Side-chain replacements in a nanobody against a DUF4186 protein

The target was the DUF4186 domain-containing protein of Methanococcus maripaludis: MDISDYKKYKEIYKKLMKSEFRAKFQLNNQDKEYIKNKGINKIQNHAFEFLNTRIKPGFIKNDGKQTPMKGHPVFIAQHATATCCRGCIQKWHKFPKNKELTDEEVEYLVGLVMFWINIQMMD

The starting nanobody was: EVQLVESGGGLVQPGRSLTLSCAASGFYGSLFQMGWYRQAPGKQRELVAAIFRLSTAYADSVKGRFTISRDNAKNSIYLQMNSLRPEDTALYYCAAENLRRDLFYWGQGTQVTVSS

The two are predicted to dock like this:
């Protein structure tokens, strides 16, 4: 991660934490143990898989319901970072809905998800 | 109270190396994201390197020459600066941040001067 990415993620993280809804999400001990056991690279691969399959498409019939509220640490991170649906992504990250995300946009969103997870793991 | 104490600055010739150290105290059960900033005369303070639990970040101008490391047992970070150049001359500051608690602390700084 370079300094410019760190600065971008830090800025958006601070804005997200001003939202009561976004700020309430956190990883519990079971989530943290899952991450430790799988390894951070595997978790990042899961995040890429979830975003590429559930979020990247330009048309989603049931936008707002494509990311579960629990079950995987990445799902929790997606809700905390507003990367859980195309409406949230348009509002918070300014990537238009109704248009397929580019690979660069997916990389940015995955990077933000992993940034949030990294902060959570520092406890 | 959080205290950050830098050391290891000095005057060196171009192409030489220095190691900066920062000892931290007063964290009280929280881990902090830590890093090194620098400020050259007449310029804005810039982030040079940062260290997280799972990753590091570097400014483009120092990639491949500087290495940040952390010793959690000593609550210390280090900056290994190799192949120093005159443009690396600056006051180097240790910083500690906890983004979840919106806390940020500076050290007093240590001067690095690279000159023939």

The site took in the target's N-terminal residues, M1 to K14, a helical patch around K36 and I40, and the C-terminal stretch from F115 to D123. Its hydrophobic side chains, including Y6, F115, I119 and M122, were accompanied by charged ones such as D2, K10 and D123. Numbering is sequential along each chain and follows no antibody scheme.

Nothing was measured: both structures and outcomes were computed. Each step made one replacement in the incumbent, the best design up to that point.

The first step was E97T in CDR3, and the predicted interface was worse than that of the starting design. The glutamate had formed a hydrogen bond with target Y6 and a salt bridge with K10. Threonine is shorter and uncharged, so it probably could not stand in, although the variant could not be placed reliably on the target.

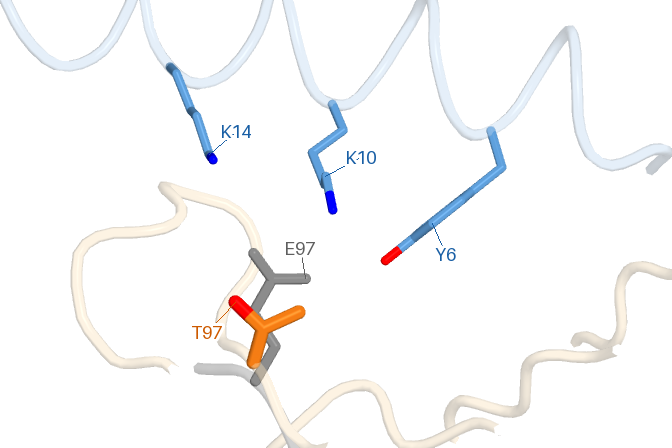
E97T laid onto the earlier pose near target Y6, K10 and K14, with the old side chain gray, the new one orange and target residues blue. Each close-up shows one of several predicted models, with close polar atoms joined by dashes; the text counts only contacts that most of the models share.

At the same position, the calculations indicated that E97R strongly disfavored complex formation. Again there was no trustworthy pose. Arginine would bring a positive charge toward target K10 and K14, which may be why reversing the charge cost more than removing it. E97 stayed.

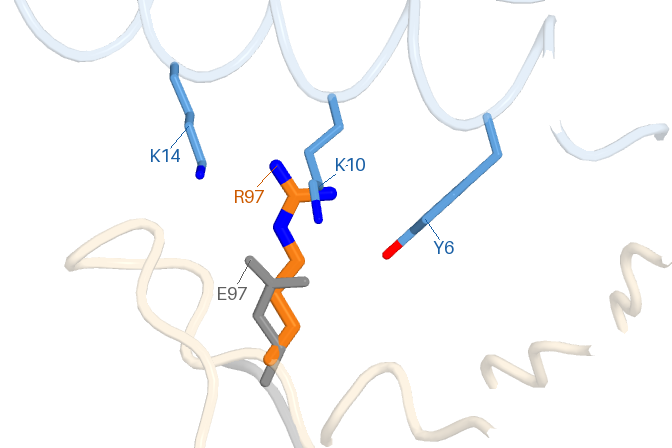
E97R laid onto the earlier pose near target Y6, K10 and K14.

With F52L in CDR2, predicted binding rose sharply. Phenylalanine had rested against target M1 and Y6, whereas leucine touched Y6, F115, N118 and M122, bridging the two ends of the chain. The backbones of binder L54 and T56 gained hydrogen bonds to target N118 and M1 respectively, and binder A50 met Y6. Some contacts went, including the E97 hydrogen bond, but the smaller, branched side chain apparently let CDR2 seat better. This variant became the incumbent.

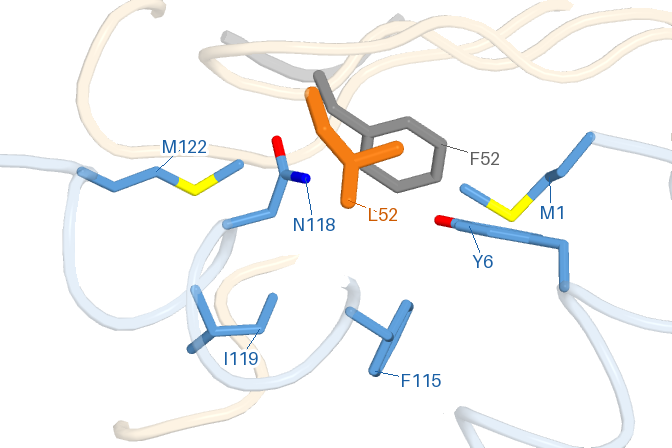
F52L among target M1, Y6, F115, N118, I119 and M122.

T56M, also in CDR2, was predicted to leave the nanobody sticking about as before, and was not kept. Both residues hydrogen-bonded to target M1 backbone to backbone, an interaction that asks little of the side chain.

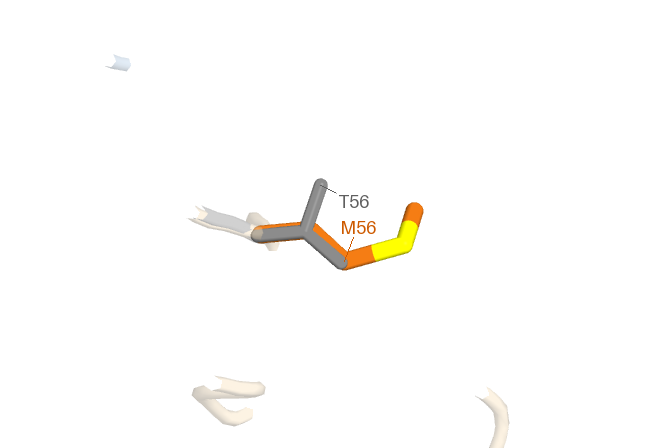
T56M, with no target residue near enough to draw.

For L31S in CDR1, the modelled interface was about equal to the incumbent's. Leucine and serine each only grazed target M122, so there was presumably little to lose. A salt bridge from binder E97 to target K14 disappeared without evident cost. L31 remained.

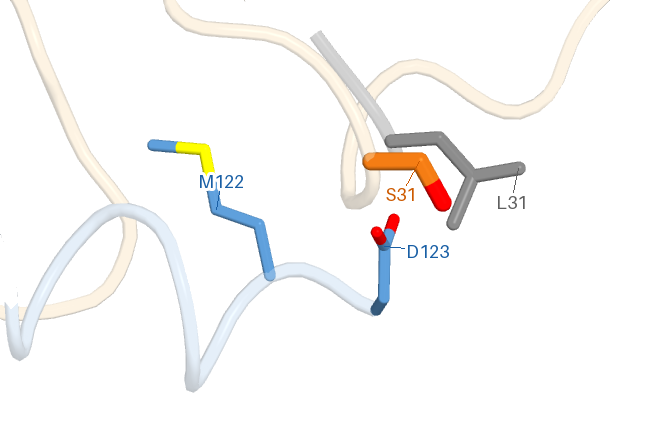
L31S beside target M122 and D123.

Next door, F32D was computed to weigh heavily against complex formation. Phenylalanine had merely brushed target M122. Aspartate reached I119 but lay close to the like charge of D123, and binder Q33 lost its packing against M122. Repulsion was a plausible cause, perhaps compounded by the loss of a ring that supported the loop.

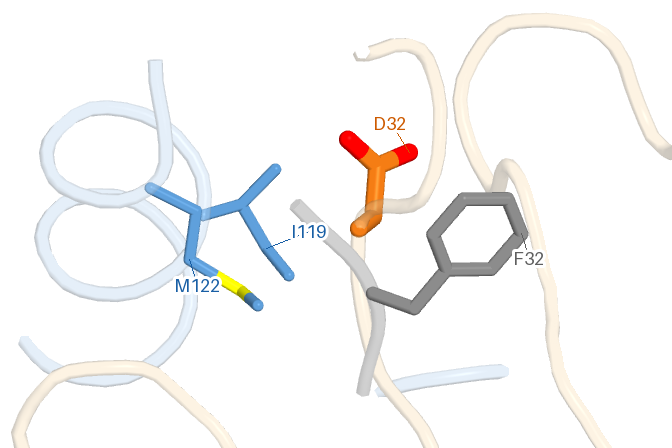
F32D beside target I119 and M122.

When L31Y was applied, expected binding went down. Tyrosine made fuller contact with target M122 than leucine had, and binder L99 picked up target I119, so the contacts did not explain the decline. The incumbent still carried F52L alone.

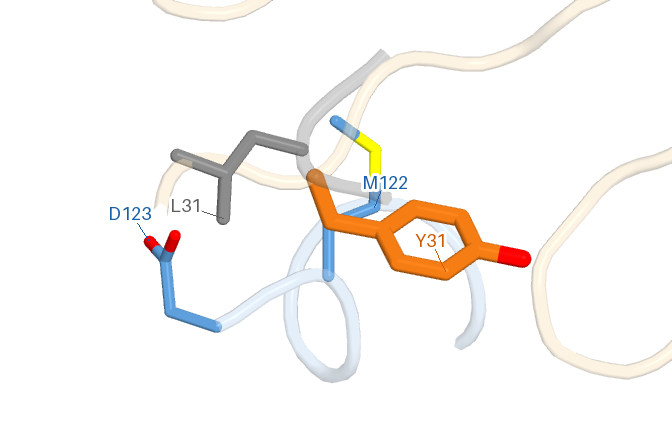
L31Y beside target M122 and D123.

R100Q in CDR3 left the predicted grip much as it was. Glutamine kept arginine's packing against target I119 and added hydrogen bonds to the I119 backbone and to D123. Such bonds compete with water and may have brought little net gain. R100 was retained.

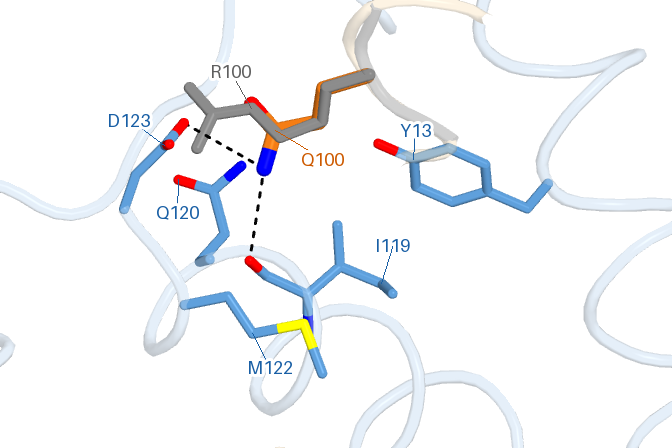
R100Q with target Y13, I119, Q120, M122 and D123.

Back in CDR2, L52D gave a poorer predicted interface than the incumbent's. Aspartate still touched target M122 and hydrogen-bonded to N118, but it gave up Y6 and F115, and the backbone of binder L54 lost its own bond to N118. One polar contact probably could not pay for putting a charge among hydrophobic residues.

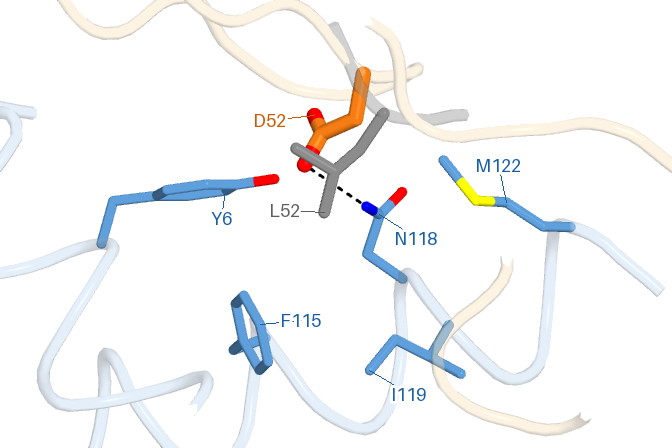
L52D among target Y6, F115, N118, I119 and M122.

The calculations indicated that L54Y, two residues along, favored complex formation. Like leucine, tyrosine lay against target I40, N118 and M121 and bonded to N118 through its backbone, so the ring may simply have covered that patch more fully. Binder R53 also gained a backbone hydrogen bond to N118, though it and L52 lost contact with target M122. L54Y joined F52L in the incumbent.

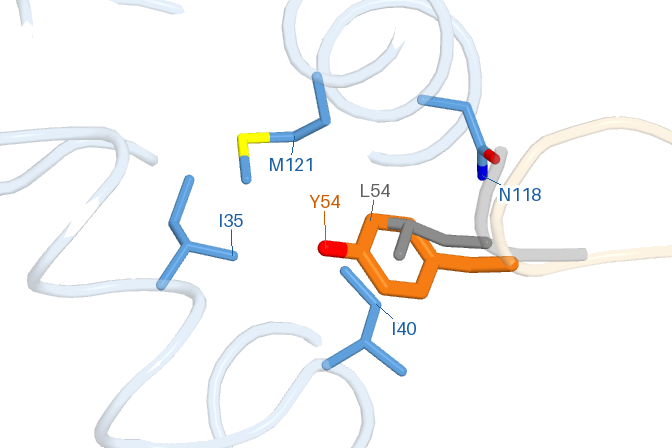
L54Y with target I35, I40, N118 and M121.

With F32Y in CDR1, predicted binding stayed essentially flat, and F32 was kept. Either ring only skimmed target M122, and the loss of contact between binder L31 and target D123 had no apparent cost. Set beside F32D, this suggested that the position accepted some polarity in a neutral, aromatic side chain.

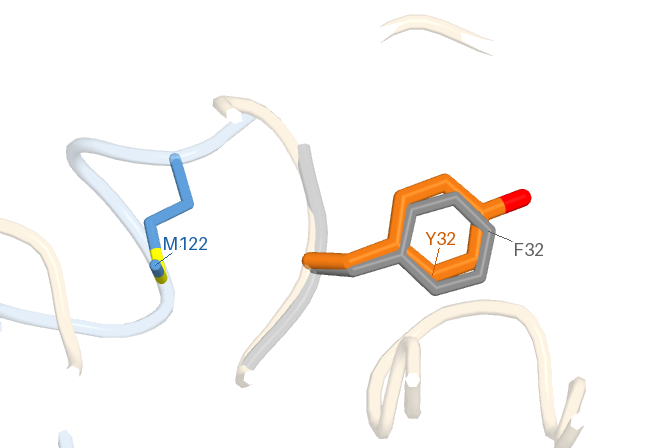
F32Y beside target M122.

Y54A made the nanobody stick less tightly in the model. Alanine had no persistent contact with the target, forfeiting tyrosine's packing against I40, N118 and M121 and even the backbone hydrogen bond. Binder L52 also slipped off target Y6, while regaining M122. A large side chain here seemed to help hold CDR2 in place.

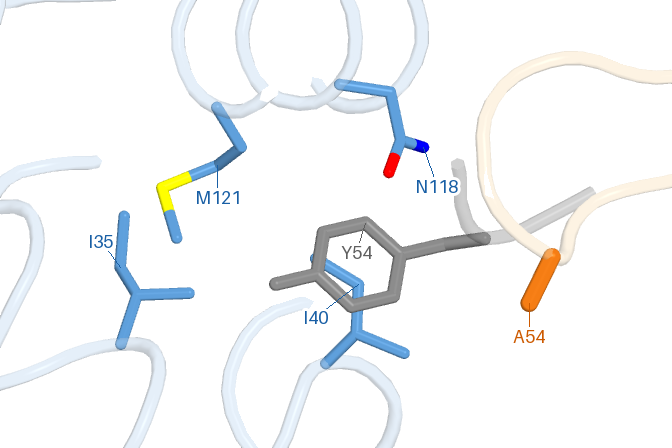
Y54A with target I35, I40, N118 and M121.

For Q33I in CDR1, the predicted interface was better than the incumbent's. Glutamine had touched only target M122, while isoleucine reached Y6 and I119 as well, and binder L52 and R53 recovered their contacts with M122. A branched hydrocarbon probably suited this greasy surface better than an amide did. Q33I was carried forward with F52L and L54Y.

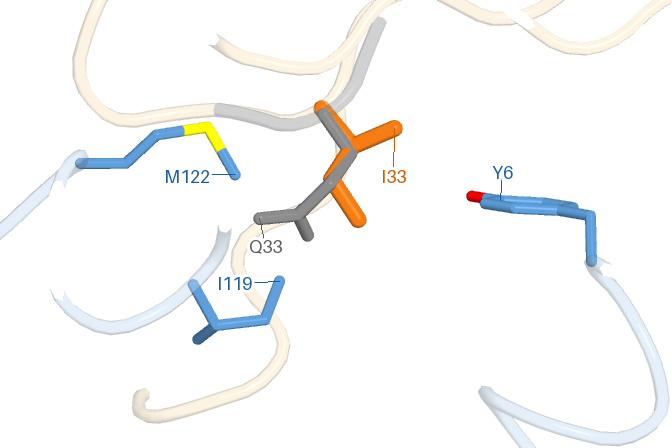
Q33I among target Y6, I119 and M122.

Y58W in CDR2 was calculated to be roughly neutral toward complex formation and was not adopted. Tryptophan preserved tyrosine's main-chain hydrogen bonds with the backbone of target M1 and I3. A few contacts shifted elsewhere, but as at position 56, the backbone appeared to do the work.

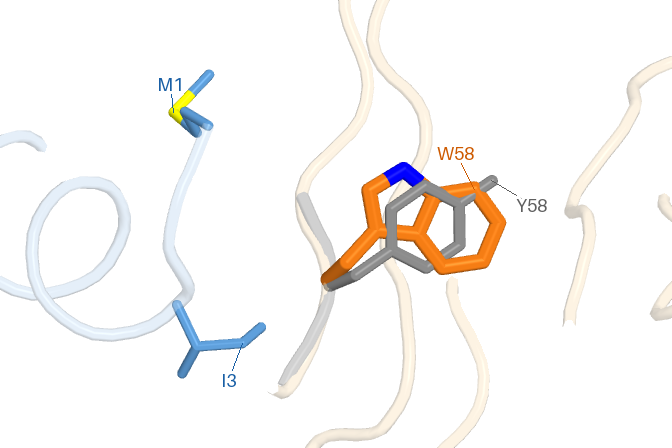
Y58W beside target M1 and I3.

When L52D was applied again, now alongside I33 and Y54, predicted binding fell steeply. Of leucine's contacts with target Y6, F115, N118 and M122, aspartate kept only the last. Binder I33 lost target I119, A50 lost Y6, and R53 lost its backbone bond to N118. The penalty was larger than before, possibly because more of the surrounding packing now depended on the leucine.

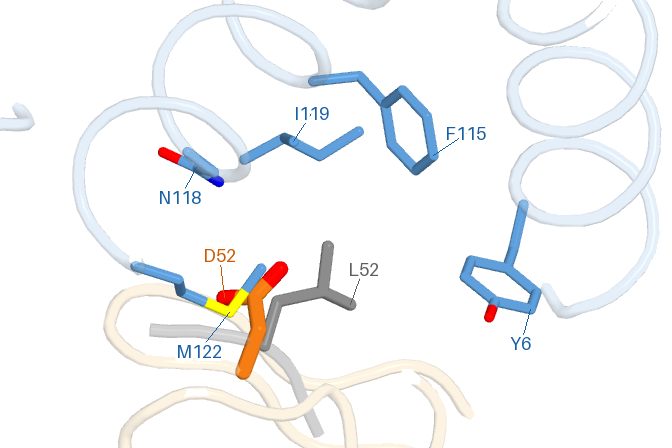
L52D in the later design, among target Y6, F115, N118, I119 and M122.

Y54F was expected to hold the target about as tightly as the incumbent did. Phenylalanine reproduced the packing against target I40, N118 and M121 and the backbone bond to N118, implying that the ring mattered and the hydroxyl hardly did. Y54 stayed.

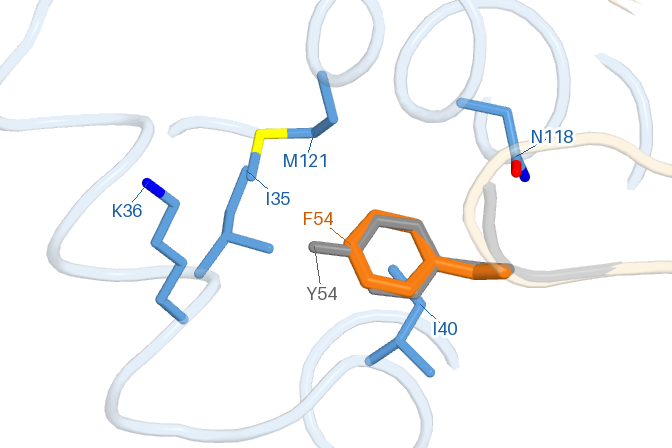
Y54F with target I35, K36, I40, N118 and M121.

The best design overall was Q33I+F52L+L54Y, which ranked far above the start and had a confidently predicted interface: EVQLVESGGGLVQPGRSLTLSCAASGFYGSLFIMGWYRQAPGKQRELVAAILRYSTAYADSVKGRFTISRDNAKNSIYLQMNSLRPEDTALYYCAAENLRRDLFYWGQGTQVTVSS

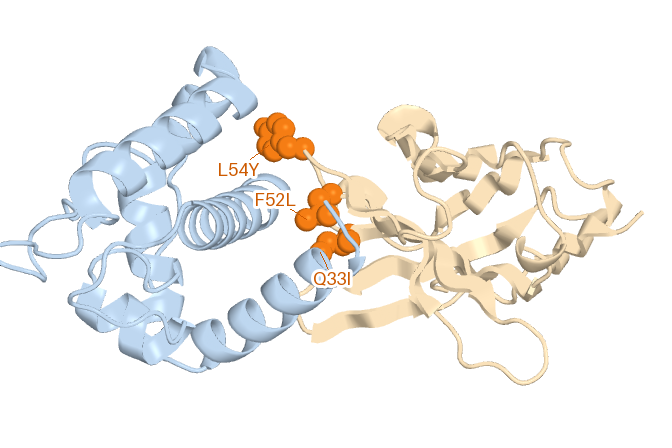
The final complex, with the target pale blue, the nanobody pale orange and the side chains that differ from the start as orange spheres.

Taken together, the predictions favored branched aliphatic residues at binder positions 33 and 52, against the surface formed by target Y6, F115, I119 and M122, and an aromatic ring at 54, either tyrosine or phenylalanine, over target I40 and M121. They also favored glutamate at 97, facing target K10 and K14. Backbone hydrogen bonds from CDR2 to target M1, I3 and N118 supported this core, along with packing by binder L47 and L99, which were never varied.

Serine at 31, tyrosine at 32, methionine at 56, tryptophan at 58 and glutamine at 100 were tolerated without predicted benefit. The models argued against aspartate at 32 or 52, phenylalanine at 52, tyrosine at 31, trimming 54 to alanine, and removing or, above all, reversing the charge at 97.